# Variants of a minibinder against a Rhodococcus rhodnii GPP34 family phosphoprotein

Target, GPP34 family phosphoprotein from Rhodococcus rhodnii (possibly a single domain): MAATPTLAEDLLLLLFDPRSGTIAGEGTLFYTLGGAILAELARSGKVTVEGRRVATADTTPPADPFLAEQWERIGARPRSVQTVIAEVGPRLRAPVLDRLVERGDIRLTAISRG

Starting minibinder: YIRARPSQTLRALARVRGMPEDVEPFLAFIEAQEPPGERSPAGVEVIDRERYDELASLVQGELARMQ

Backbone model:
């Protein structure tokens, strides 16, 4: 069954400006993509986000392997949102980009690879 | 493109996608903590412009309603 794009995928897509070839907030992507991941997991009942605290809920991991990886890093012990984002967020840019490429939304250019 | 801050775009996108109400206070907290961002070269070409434009239009409409 075809998966609906995650919130993080749609967010990253929207941060691009196709006309100028620029992206908004690339230096803070760990933060906003981290937030998107937590919101997605909360929607599916896999984490609780209560105020400034995050913990895994439900002992069954998300079906999406990408989301399951992030869910495992969060852990069941309540932690501050900022701590969780600092751990999860910096690793998100590449796999979210890869998912956009696989879906056919974007293409990476040779210039960006050097 | 969407001129809002990335965190504001996230909030609007979440509303378009129908996220539960208990996620809203968390997203508001994220927005309050977001530092200023700048635009930089992306190294990306958007291929599915129709999907991009449609999604952007929905999110911009939601941003206007949040004002």
């Amino acid at each position: 069954m075809a998966a609906t794009p995650t919130l993080a995928e749609d967010l990253l897509l929207l941060l691009f400006d196709p006309r100028s070839g620029t992206i908004a907030g690339e230096g803070t992507l760990f933060y906003t993509l981290g937030g998107a991941i937590l919101a997605e997991l909360a929607r599916s009942g896999k984490v609780t986000v209560e105020g400034r605290r995050v913990a895994t809920a439900d002992t069954t991991p998300p079906a999406d392997p990408f989301l399951a990886e992030q869910w495992e890093r969060i852990g069941a012990r309540p932690r501050s949102v900022q701590t969780v984002i600092a751990e999860v967020g910096p690793r998100l840019r590449a796999p979210v980009l890869d998912r956009l490429v696989e879906r056919g939304d974007i293409r990476l250019t040779a210039i960006s690879r050097g | 493109y969407i001129r809002a801050r990335p965190s504001q775009t996230l909030r609007a996108l979440a509303r378009v996608r129908g996220m539960p109400e208990d996620v809203e206070p968390f997203l508001a907290f994220i927005e309050a903590q977001e530092p200023p961002g700048e635009r930089s070269p992306a190294g990306v070409e958007v291929i599915d412009r129709e999907r991009y434009d449609e999604l952007a239009s929905l999110v911009q409409g939601e941003l206007a309603r949040m004002q």

All structures and mutational effects described here are computed, and none has been measured experimentally.

## The second strand and the N-terminus

The binder mutation E45D is computed to be neutral relative to the starting design. E45, in the second strand, makes a backbone hydrogen bond and a salt bridge with target R107. The shorter aspartate keeps the backbone bond and gives up the salt bridge, resting against target T109 instead. The starting design remains the current lead.

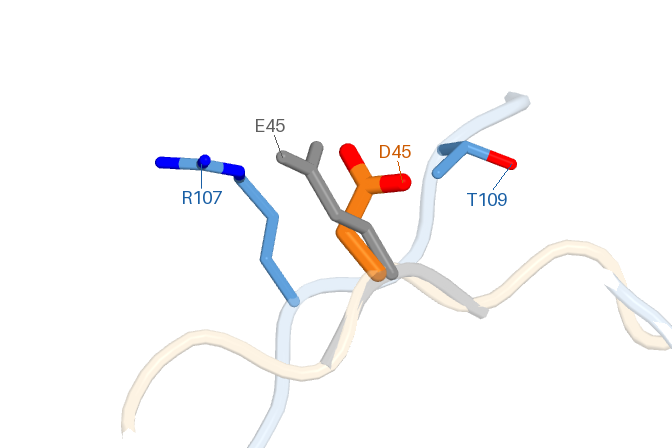
E45D beside target R107 and T109, with the old side chain in gray, the new one in orange and target residues in blue. These views use one predicted model apiece and draw its polar contacts as dashes; only those that persist from model to model count as bonds in the text.

Y1P is computed to be strongly favorable. The binder's first residue lies in a loop and touches target D17 as either tyrosine or proline, so the contacts do not explain the gain. Proline may help by restricting the backbone at the chain end. This variant becomes the current lead.

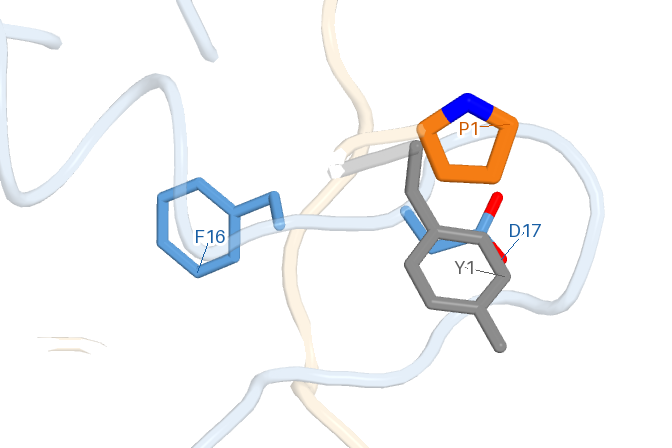
Y1P with target F16 and D17.

On the lead that now carries P1, E45D again makes no appreciable difference. This time aspartate retains both the backbone bond and the salt bridge to target R107 while also touching target T109. Either acidic side chain appears acceptable here, and the lead keeps E45.

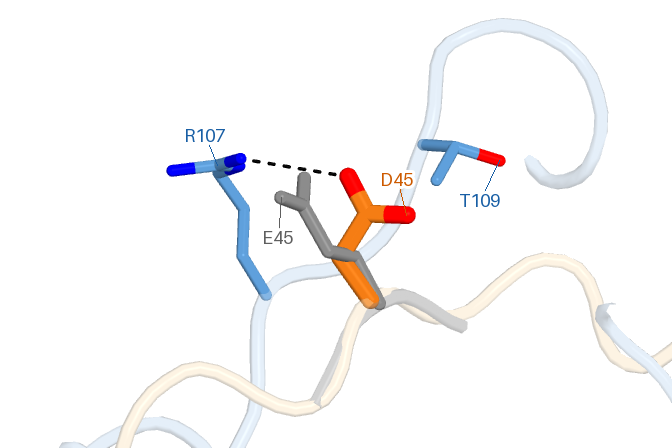
E45D in the P1 background, with target R107 and T109.

## Polar and loop positions along the interface

R17K scores much like the current lead. In the first helix, R17 forms a salt bridge with target D10 and a hydrogen bond to the backbone of target P5, but sits near the positive charge of target R43. Lysine keeps the salt bridge and lies against target L7 and D10, losing both the hydrogen bond and the like-charge contact. These changes may offset each other, and R17 stays.

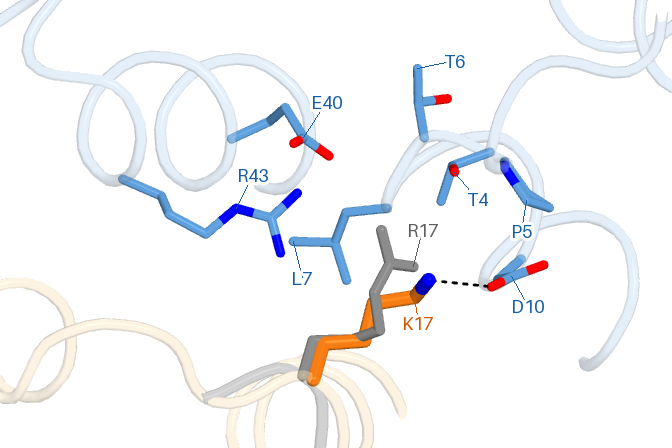
R17K with surrounding target residues, including P5, L7, D10 and R43.

The computed effect of D48N is negligible. D48, in the loop before the third helix, shares a backbone hydrogen bond with target D105, which brings their negative charges close. Asparagine preserves that bond and replaces the like-charge contact with a further hydrogen bond, while binder V46 gains contact with target F16. The chemistry looks better matched, but the outcome does not reflect it, and the mutation is not retained.

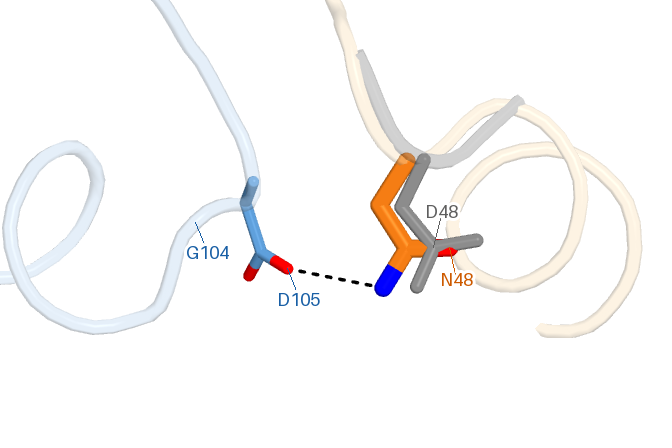
D48N next to target G104 and D105.

E38L is also neutral and is left out. This loop residue binds target G25 through a backbone hydrogen bond, which leucine makes just as glutamate does. Neither side chain engages the target, which probably explains why the charge is dispensable.

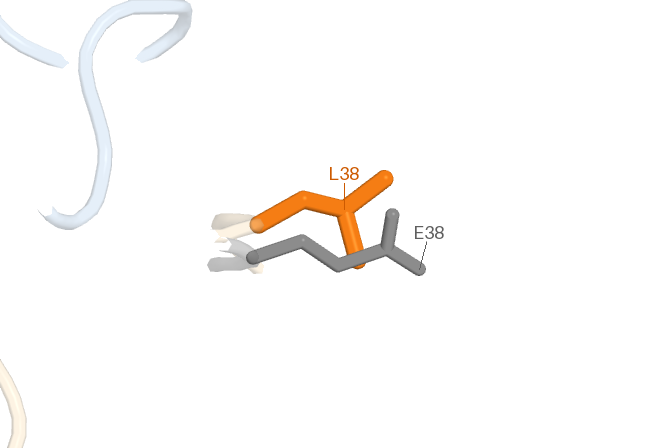
E38L, with no target residue near enough to be drawn.

## The first strand and the helical surfaces

R39L+S40V is computed to be unfavorable and is dropped. In the first strand, R39 hydrogen-bonds to target T22 and to the backbones of target L15 and T22, and lies across target T22 and A24. Leucine cannot make these side-chain bonds and retains only the A24 contact. V40 preserves the backbone pairing with target I23 and adds contact with target E26, while binder Y52 loses its packing against target F16. The missing arginine bonds are a plausible cause, although the two mutations are not separated.

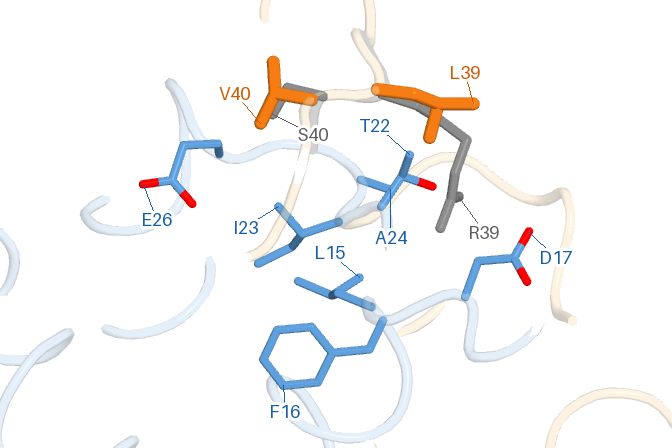
R39L+S40V with nearby target residues, including L15, T22, I23, A24 and E26.

No clear change follows from R49M. At the start of the third helix, both arginine and methionine rest against target P18. This contact seems to need only the aliphatic part of the side chain, and the lead keeps R49.

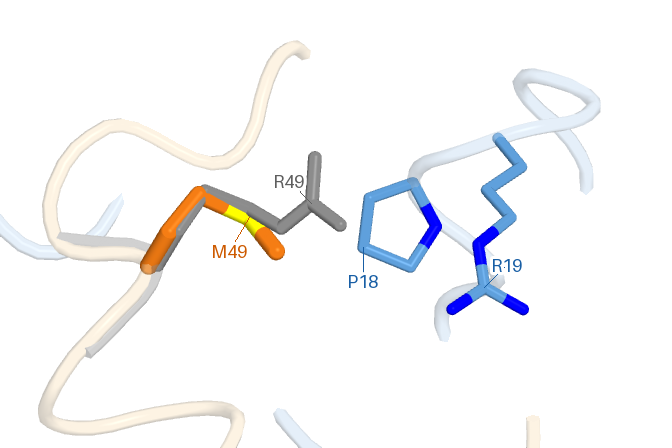
R49M beside target P18 and R19.

The double variant I2V+V23M comes out level with the current lead. Shortening I2 in the N-terminal loop leaves only a marginal contact with target L14. In the second helix, M23 keeps valine's contact with target A39 and extends to target A42. A small loss may balance a small gain, or neither may matter, and neither mutation is kept.

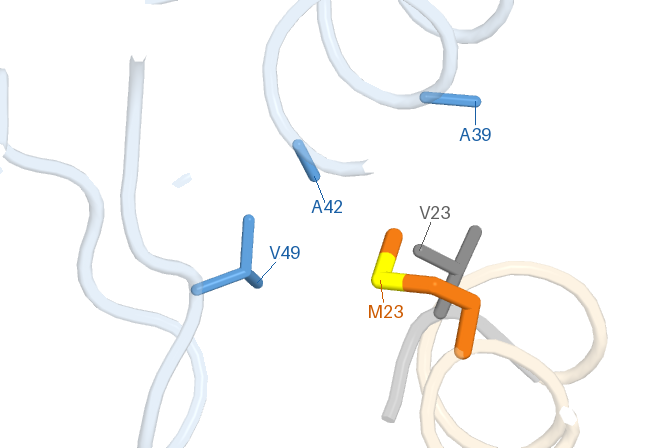
V23M with target A39, A42 and V49.

For L10F+L55I, the computed effect is unfavorable. L10, in the first helix, fits against target L11, G35 and A36, and phenylalanine reaches on to target A39. In the third helix, I55 keeps the contact with target L14 but loses the one with target D10. Binder P6 and V23 also separate from target T32 and A39, respectively. Either crowding by the ring or a poorer fit of the β-branched isoleucine could be responsible. The lead is unchanged.

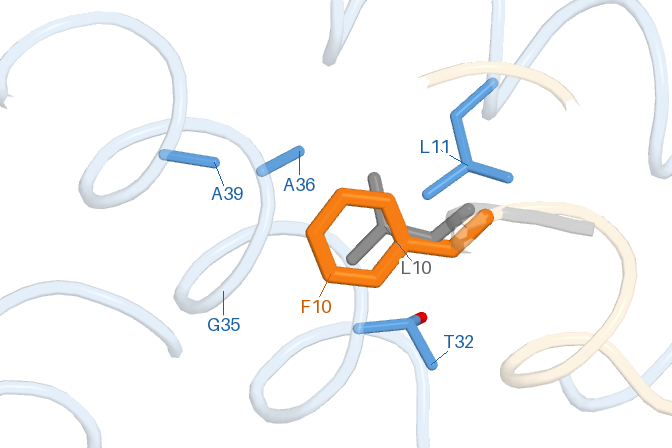
L10F in the double variant, with target L11, T32, G35, A36 and A39.

L10E is computed to be strongly unfavorable and is discarded. The variant cannot be placed reliably on the target, so its contacts are unknown. Leucine occupies a nonpolar patch formed by target L11, G35 and A36, where a carboxylate would probably lose its hydration without finding a charged partner.

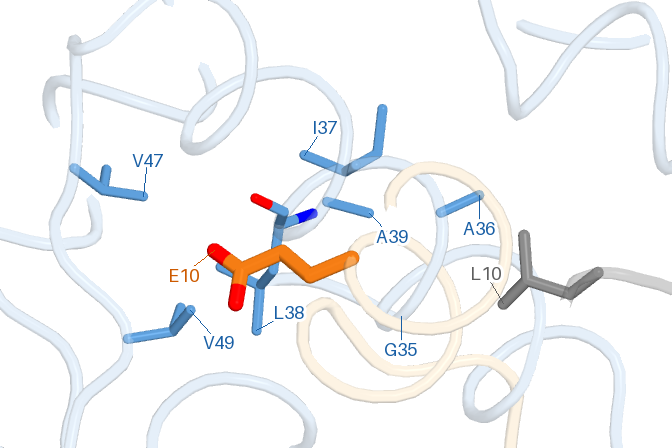
L10E superimposed on the earlier design's pose, near target G35, A36, L38 and A39.

Combining two conservative mutations in R17K+V59L is computed to be unfavorable. K17 keeps the salt bridge to target D10, touches target L7 and forms a backbone hydrogen bond to target R43, but loses the bond to target P5. L59, in the third helix, contacts target L14 as valine does. Because R17K alone is neutral on this lead, the cost probably comes from V59L or from the combination, though the contacts do not show how. Neither is adopted.

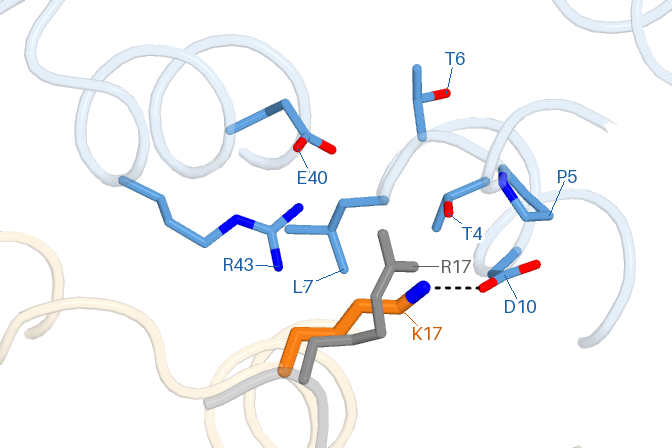
R17K in the double variant, with target residues including P5, L7, D10 and R43.

T9Y has no appreciable net effect. Threonine in the first helix touches target L11 and L14, whereas the larger tyrosine lies against target L15. Binder P1 and I2 lose their respective contacts with target D17 and L14. The ring appears to trade one set of contacts for another, and T9 is retained.

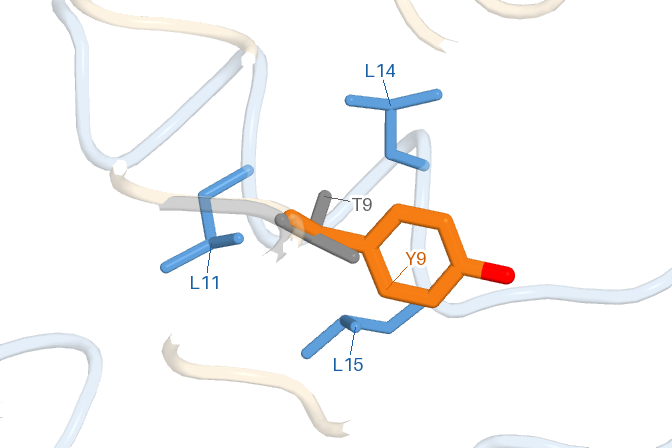
T9Y alongside target L11, L14 and L15.

R17L+R39D is computed to be unfavorable, so both arginines stay. L17 loses the salt bridge to target D10 and the bond to target P5, and only grazes its neighbors. D39 touches target A24 and bonds to the backbone of target G25, but gives up the bonds to target L15 and T22. Nearby, binder E38 shifts its backbone pairing from target G25 to E26, and binder P6 and L10 lose some packing. Both mutations remove polar interactions, so either could contribute.

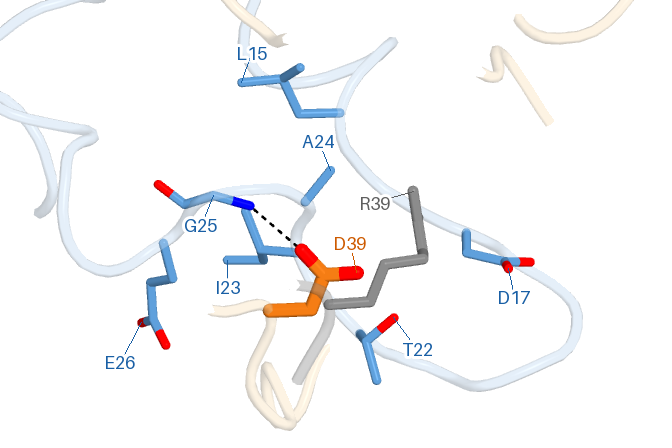
R39D in the double variant, with target residues including L15, T22, A24 and G25.

With M19E, the computed outcome is essentially unchanged. M19, in the loop after the first helix, touches target L7 and R43. Glutamate keeps only the R43 contact and forms no salt bridge, despite the opposite charges. Binder D22 gains contact with target A39 and R43, and binder F29 with target Y31, while binder P6, L10 and P20 lose contacts. The rearrangement appears to balance out, and M19 stays.

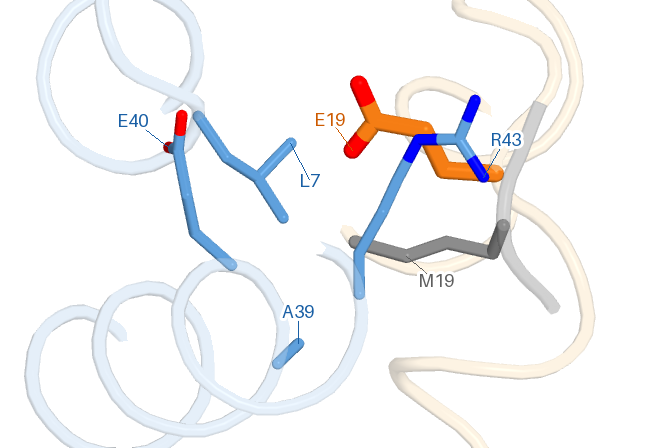
M19E near target L7, A39, E40 and R43.

## The central helical contacts and the strands

Q33N+E45D is computed to be favorable. At the end of the second helix, the packing of Q33 against target Y31 gives way to a hydrogen bond from the backbone of N33 to that tyrosine. D45 keeps the backbone bond and salt bridge to target R107 and adds contact with target T109. Since E45D alone is neutral on the same lead, the gain presumably requires Q33N, either by itself or together with D45. Both mutations join Y1P in the current lead.

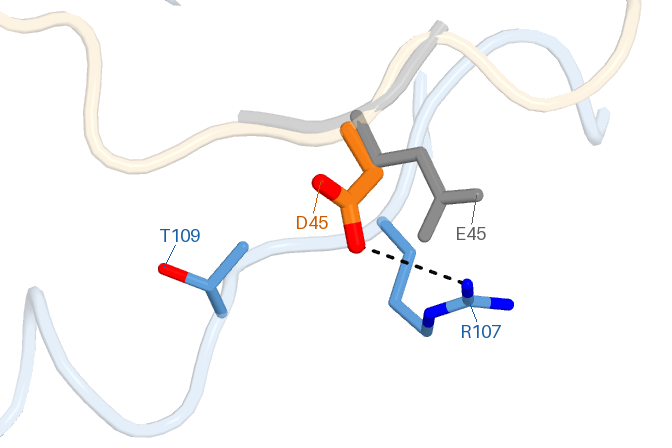
E45D in the Q33N+E45D variant, with target R107 and T109.

As a single mutation on this lead, L10F is neutral. Phenylalanine keeps leucine's contacts with target L7, L11 and A36 and adds target G35. Elsewhere, binder R17, M19 and V46 gain contacts, while binder P6, I30 and Y52 lose some. The patch evidently accommodates a larger nonpolar residue. This makes L55I the likelier liability in the earlier pair, although the backgrounds differ. L10 is kept.

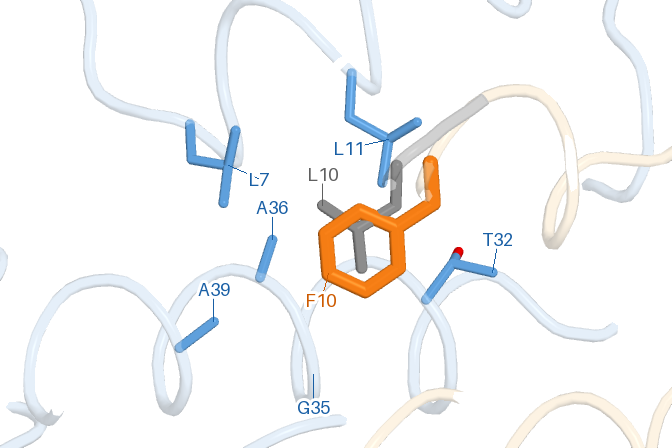
L10F with target L7, L11, T32, G35, A36 and A39.

F26W+A42G is computed to carry a large penalty and is not kept. F26, in the second helix, sits among target G35, L38, A39, V49 and V81, and tryptophan exchanges A39 for target I85. Binder F29 loses contact with target V81, and binder N33 loses its bond to target Y31. In the loop between the strands, G42 keeps the backbone bond to target G21 but lacks the methyl group that nestles against target F16, T22 and I23. An oversized ring, a vacated pocket or a more flexible loop could each contribute.

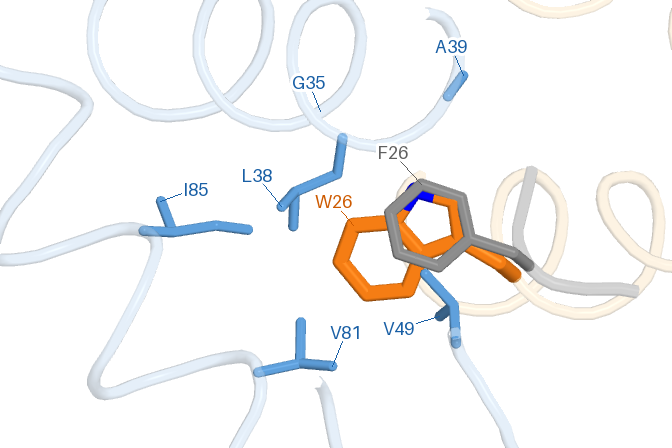
F26W in the double variant, with target G35, L38, A39, V49, V81 and I85.

On its own, R39G is computed to be strongly unfavorable. In the current lead, R39 hydrogen-bonds to target T22 and lies along target T22, I23 and A24. Glycine makes only glancing contact with this strand, and a new bond from binder S40 to target E26 does not compensate. The loss is attributable to position 39, probably through the missing side-chain contacts and perhaps a looser strand. It agrees with the unfavorable variants containing R39L and R39D, and R39 is retained.

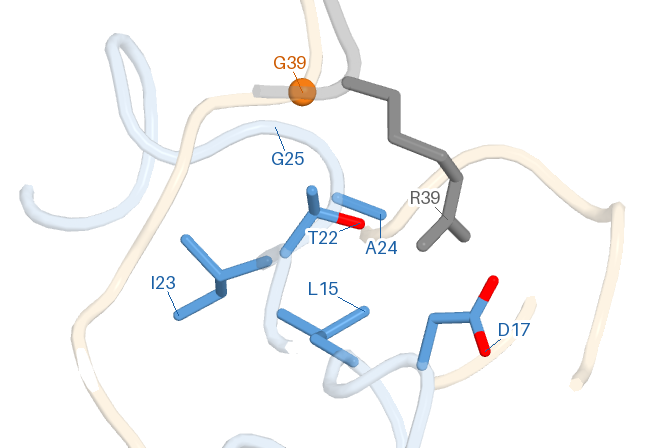
R39G with target L15, D17, T22, I23, A24 and G25.

## The resulting design and the target's preferences

The best design carries Y1P+Q33N+E45D. Its interface is modelled with confidence and is computed to be much more favorable than that of the starting design.

Final sequence: PIRARPSQTLRALARVRGMPEDVEPFLAFIEANEPPGERSPAGVDVIDRERYDELASLVQGELARMQ

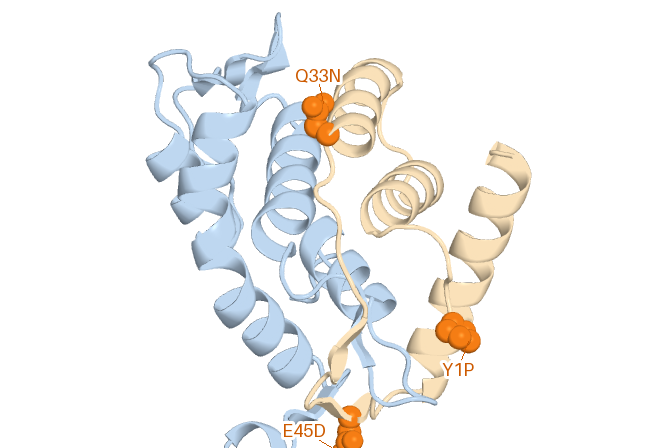
The final complex, with the target in pale blue, the binder in pale orange and the side chains that differ from the start as orange spheres.

The predictions favor a binder that combines nonpolar packing against the target's helices with backbone pairing along its strands. Binder position 10 calls for a hydrophobic side chain, leucine or phenylalanine, against target L7, L11 and A36. Position 39 favors arginine, which can both lie along target T22 to A24 and hydrogen-bond there. F26 and A42 fill nonpolar sites and are best preserved, although they are only tested together.

Proline is preferred to tyrosine at binder position 1, and N33 beside target Y31 is favored in combination with D45. Position 17 accepts either arginine or lysine opposite target D10, and position 45 accepts either acidic residue opposite target R107. The side chains at positions 9, 19, 38, 48 and 49 tolerate the replacements tried, without computed benefit.

The clearest things to avoid are a negative charge at binder position 10, removal of the side chain at position 39, and F26W together with A42G. Even conservative changes at L55 and V59, which face target L14, warrant caution, since each occurs in an unfavorable double variant.